Biochemist: The target is a protein from Nitrososphaerota containing a pyrroline-5-carboxylate reductase catalytic N-terminal domain.

Its sequence, possibly a single domain, is: MIGERFIAILGGTAGLGRALALRLTKAGRRVIIGSRDAERAARVAEEVNRIIGGVFAVGDLNEASAAKADLVFFAVPFPGLFQLAKNVKHVMKTGSIAVSCVVPLESDLGGGPEYLEPSSGSAAEALQAILGDGVKVVSALTYIPANALEDLDSPVDCDVVVCGEKEASREVMEVLSLIKGVRPLYAGGLKYSRITERLTVLLIRLNRQYNSDRVGVRFTYI

The starting binder, a nanobody numbered sequentially along its chain, is: QVQLVESGGGLVQAGGSLRLSCAASGYTSDITLMGWFRQAPGKEREGVAAMDLIMGYTLYADSVKGRFTISRDKGKNTVYLQMDSLKPEDTATYYCAAVTLKDDHNVYVHWGQGTQVTVSS

The two are predicted to dock like this:
């Protein structure tokens, strides 16, 4: 069935990945929740289906999930990105799209909420280099408040800046538009992920300053 | 089960150089990333540099880019921090950190005991 293509969410058992799975399945899309542990992935998929009231999610190992989808979200913390990318690079379909949701933060290493600039320029650019030319990397969701995504009863009050190859980014933006309240905005090539990954730091600081857990971004006059 | 041993700290004049090393031992096969943090008296601990041990990408804080270089021994979990063009504001205790994955979303961070770097003007 043409409308039954799976979206894979690698690292989809908790955090941003689980929140994204809930939002996309609520919008009627089928997802494969990827994990290092197939049984955990299956349990989380069943939980998602129970919450949404349908059969939209399945769970599998990350590699198997990546192999079955044309659109693959990388929703893991930075220290796990490179091993995951290495593990899936040879099983991802040629012409598929990888979405990098990853930000290289000091907090992933036990520090504060500051950015550590990778030698590639950004985490998304490193992912593109590892996956090679057969997969287009798009950067998105790097600063979106996961707590707002999890709150399924409310629209997500956040614009999402998308960076990458233009046609791949258009496909990602169409999917992100299914999330109520999200307005995707195309900002150009993947190098601009250097900026959007860093925007996460500003939002973390604002969350702390104003005792919020869901500071978002709206760009005006667009 | 991961043990980190730092060495190479000391006193140096501004503009000088030092090379820190950190050797990881124990159950090191699961380490995905190693790096350096620093903490000056009265300041928060801050990241300095890190290296991904899977693909070899390096990461740097803005304050040290162009002056510090992280590198590693081939085949072993030892990383080095070459610190050039040192400034008095680089004075701190430098800590080695190693990261292992706990699950899809969480990590364990293992810390060394630290080595003092003092840069005099």

Where is the site?

Structural biologist: It spans the target's helical residues around F78, F82 and I130, and loops around G11, R36 and E117. All the structures and outcomes here are computed predictions, untested by experiment.

Biochemist: What does the binder substitution D30->S do in CDR1?

Structural biologist: D30 has no lasting contact with the target, and the design scores level with the start, which remains the current lead. Serine makes none either, probably explaining the tie.

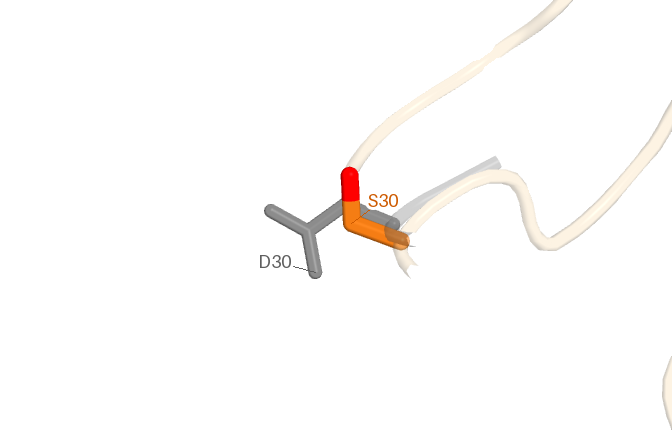
D30->S, with the old side chain gray and the new orange; target residues, blue elsewhere, are too distant to appear. Only one of the repeated predictions is pictured each time, with dashes for its possible hydrogen bonds; the description keeps to bonds found in a majority of the models.

Biochemist: And D52->W in CDR2, where aspartate rests against target F82?

Structural biologist: It scores far below the current lead. Tryptophan touches target F78 and F82 and hydrogen-bonds to the P79 backbone, but binder T32 loses its own bond there, and binder L33 and F37 also lose contacts. The bulky ring may displace its neighbours.

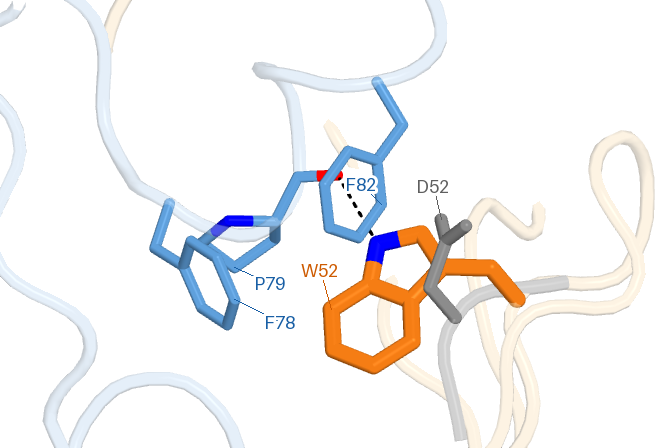
D52->W beside target F78, P79 and F82.

Biochemist: In CDR2, L59 touches target F78, L116, E117 and P118. What about L59->V?

Structural biologist: That is predicted to diminish binding sharply. Valine keeps the loop contacts but misses F78, suggesting that leucine's reach matters.

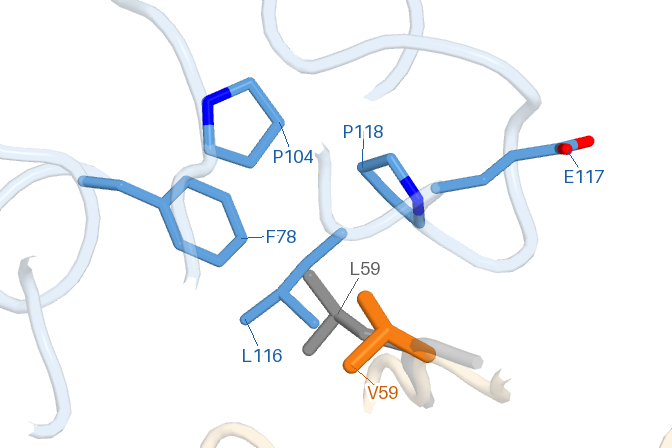
L59->V with target F78, L116, E117 and P118.

Biochemist: How does V107->S fare in CDR3, where valine lies against target P79?

Structural biologist: It scores above the start and becomes the current lead. Serine only grazes P79, while binder D104 gains contact with target R36 and trades a hydrogen bond to T13 for one to N62. Perhaps the loop settles differently.

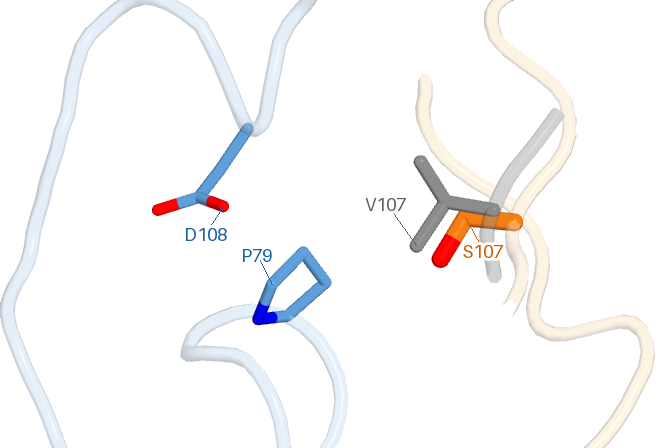
V107->S near target P79 and D108.

Biochemist: What about L59->D, replacing the leucine between target F78 and the L116 loop?

Structural biologist: The design falls far below the current lead. It cannot be placed reliably, so its contacts are unknown, but burying a charge in that greasy patch is probably costly.

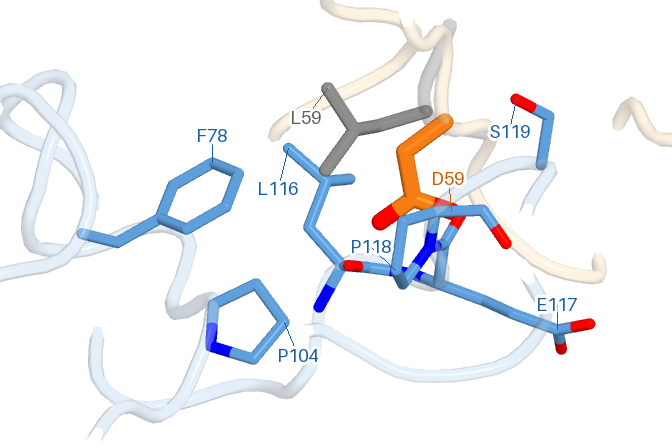
L59->D laid onto the earlier design's pose, near target F78, L116 and P118.

Biochemist: Y57 in CDR2 meets target F82, S120, A126 and I130. What follows from Y57->W?

Structural biologist: Tryptophan is predicted to diminish binding. It reaches target A129 but loses I130, so the larger ring may fit this hydrophobic surface less well.

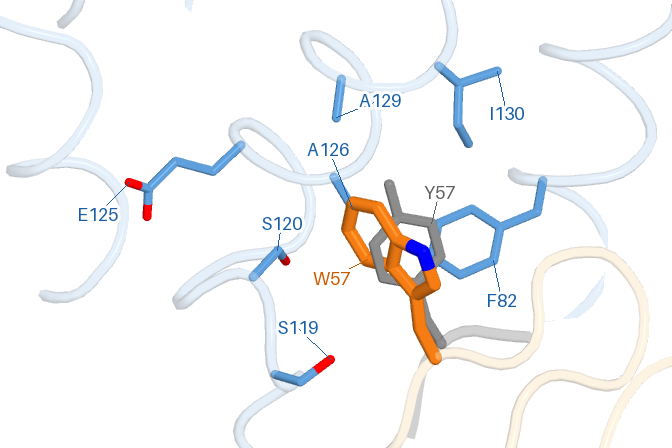
Y57->W among target F82, A126, A129 and I130.

Biochemist: And D104->L in CDR3? Aspartate nestles by target G11 and hydrogen-bonds to S35, N62 and the R36 backbone.

Structural biologist: This scores below the current lead. Leucine touches target R36, V76, G80 and L84, but those contacts apparently cannot make up for the lost hydrogen bonds.

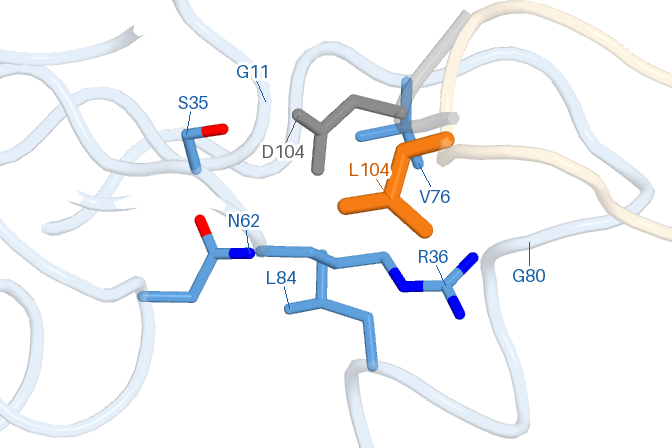
D104->L with target S35, R36, N62, V76 and L84.

Biochemist: Its neighbour H105 hydrogen-bonds to the target backbone at G11 and A14, and touches P77. What does H105->N do?

Structural biologist: Predicted binding hardly moves, and histidine stays. Asparagine keeps the G11 bond, touches A14 and bonds to target T13, so one polar arrangement seems to replace another.

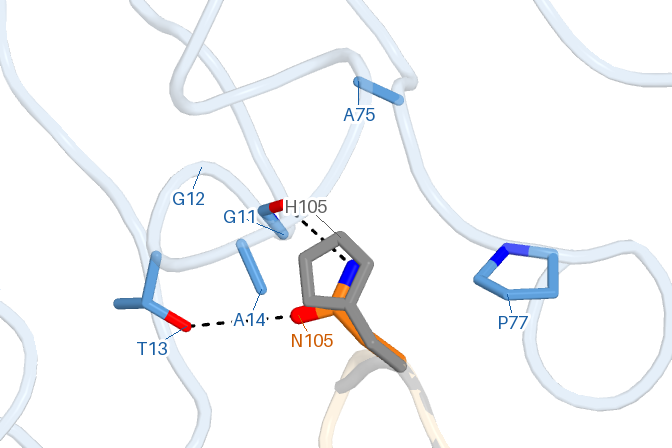
H105->N near target G11, T13, A14 and P77.

Biochemist: What about I54->Y in CDR2, where isoleucine contacts target F82 and Q83?

Structural biologist: It comes in below the current lead. Tyrosine hydrogen-bonds to Q83 but gives up F82, probably the more valuable partner.

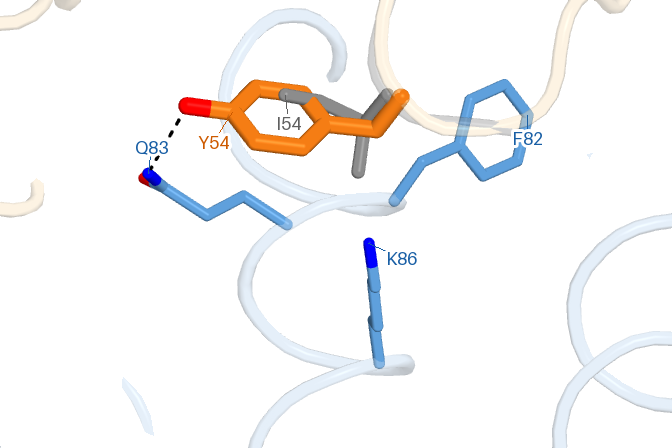
I54->Y beside target F82, Q83 and K86.

Biochemist: Next door, M55 lies against target F82, K86 and I130. How does M55->F do?

Structural biologist: It is predicted to boost binding, and joins S107 in the current lead. The partners are unchanged; a rigid aromatic ring may cover them more snugly than flexible methionine.

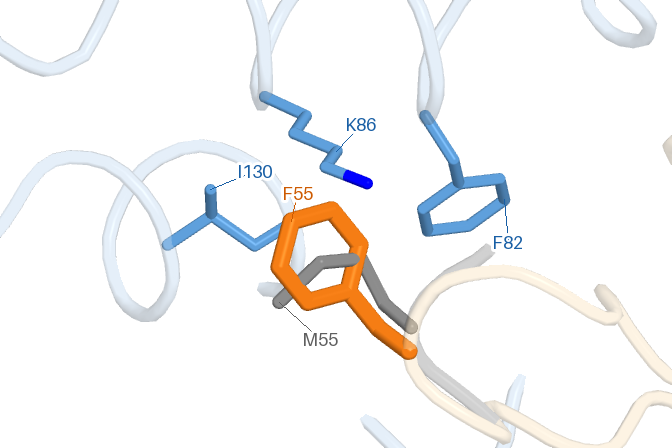
M55->F against target F82, K86 and I130.

Biochemist: And the reversal S107->V, at the serine that skims target P79?

Structural biologist: It scores about even with the current lead, so serine stays. Valine regains the P79 contact, while binder V99 and L101 lose theirs, and V99 also leaves target L109. These shifts may cancel, and serine's earlier advantage seems to depend on context.

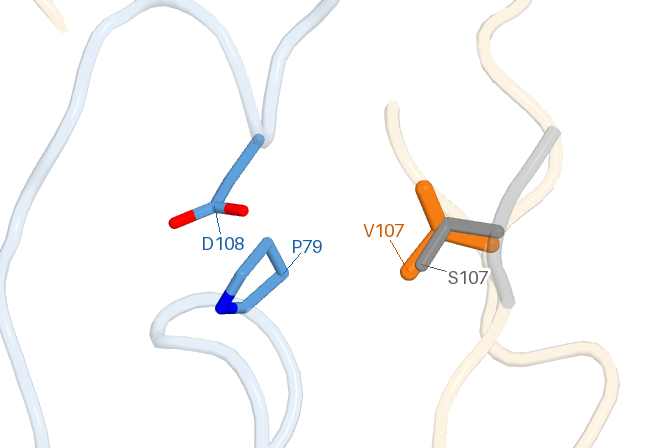
S107->V near target P79 and D108.

Biochemist: What does F55->Y do to the ring facing target F82, K86 and I130?

Structural biologist: The designs score alike, and phenylalanine is retained. Tyrosine meets the same residues, suggesting that the ring does the work and the hydroxyl is tolerated.

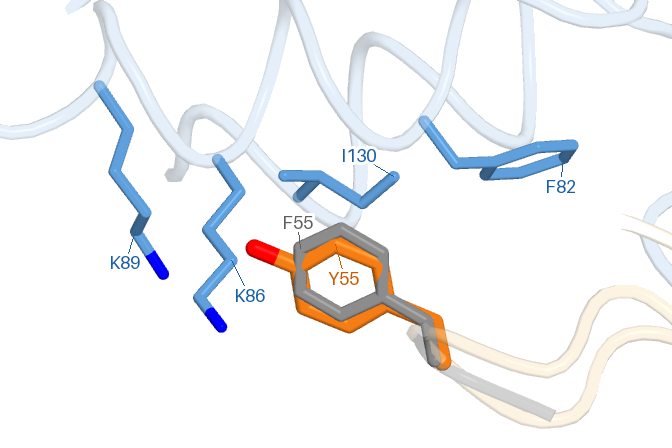
F55->Y with target F82, K86, K89 and I130.

Biochemist: Binder I54 now touches target F82, Q83 and K86. What about I54->V?

Structural biologist: Predicted binding is essentially unchanged, so the current lead stands. Valine keeps those partners, and isoleucine's extra carbon looks dispensable.

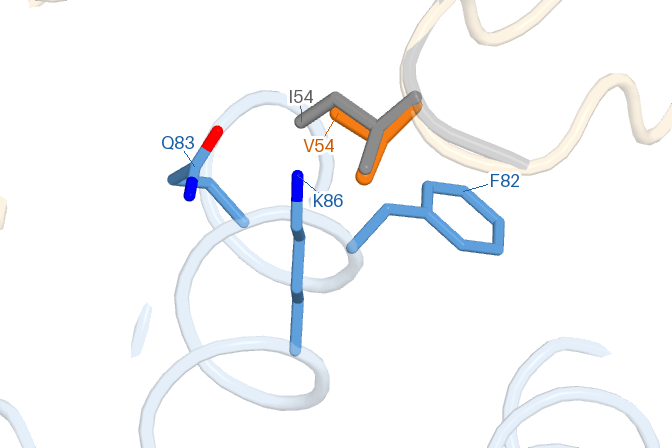
I54->V beside target F82, Q83 and K86.

Biochemist: And D104->Q, at the aspartate bonded to target S35, R36 and N62?

Structural biologist: That scores far below the current lead, with no trustworthy placement to inspect. Taken with leucine's result, it suggests that this pocket prefers a short, negatively charged side chain.

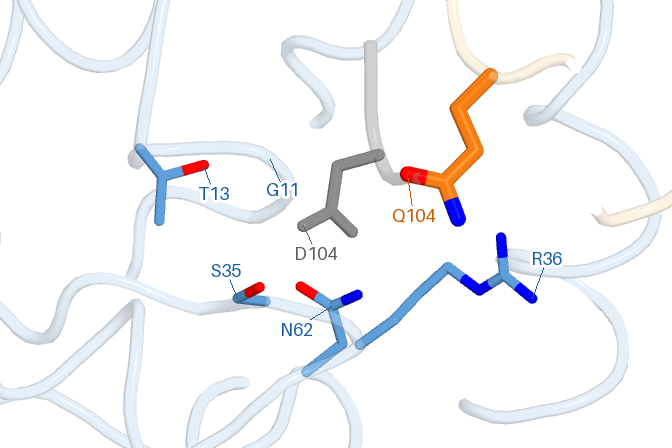
D104->Q laid onto the earlier design's pose, near target S35, R36 and N62.

Biochemist: How about I54->T, again at the isoleucine facing target F82, Q83 and K86?

Structural biologist: It roughly ties with the current lead, which keeps isoleucine. Threonine loses Q83 but holds F82 and K86, consistent with F82 mattering more than Q83.

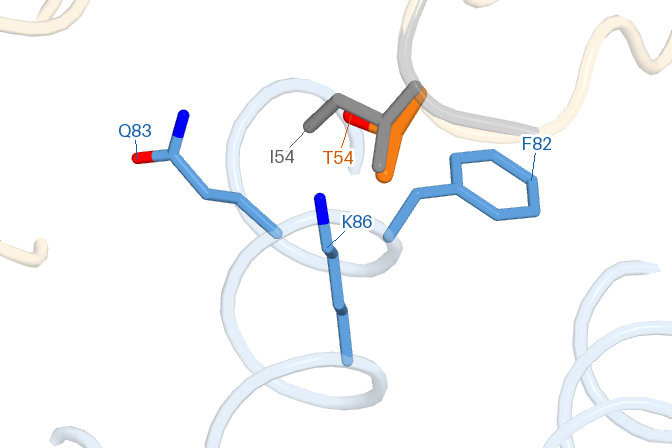
I54->T beside target F82, Q83 and K86.

Biochemist: What does Y57->F do, where tyrosine meets target F82, S120, A126 and I130?

Structural biologist: Removing the hydroxyl is predicted to boost binding, and this becomes the current lead. Phenylalanine keeps those partners, perhaps suiting their largely nonpolar surface better. Elsewhere, binder L101 gains target Q83, while binder T32, L33 and V99 lose contacts, so contacts alone don't explain the gain.

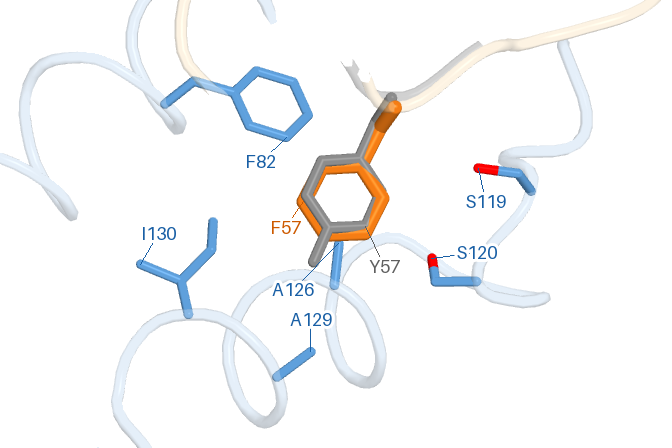
Y57->F among target F82, S120, A126 and I130.

Biochemist: Which design is best overall?

Structural biologist: The one carrying M55->F + Y57->F + V107->S. It scores far above the start, and its interface is predicted with confidence.

Its sequence is: QVQLVESGGGLVQAGGSLRLSCAASGYTSDITLMGWFRQAPGKEREGVAAMDLIFGFTLYADSVKGRFTISRDKGKNTVYLQMDSLKPEDTATYYCAAVTLKDDHNSYVHWGQGTQVTVSS

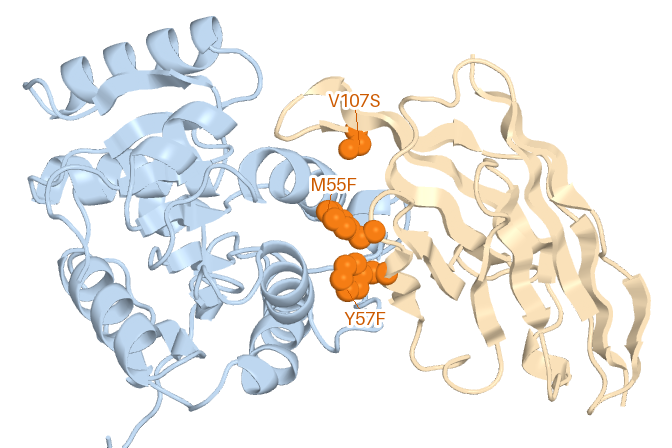
The final complex, with the target pale blue, the binder pale orange and the side chains changed from the start as orange spheres.

Biochemist: So what does this target want from a binder?

Structural biologist: The predictions favor a hydrophobic CDR2 face around target F78, F82 and I130. On the binder, that means leucine at 59, phenylalanine at 57, phenylalanine or tyrosine at 55, and a compact branched residue at 54. Binder T58 and Y60 add backbone hydrogen bonds to target S119 and E117, and binder K65 forms a salt bridge with E117, though no substitution probes these.

In CDR3, they favor aspartate at 104 and a hydrogen-bonding histidine or asparagine at 105, while 107 accepts serine or valine once binder F55 is present. They argue against tryptophan at 52 or 57, tyrosine at 54, a shortened or acidic side chain at 59, and leucine or glutamine in place of the aspartate at 104.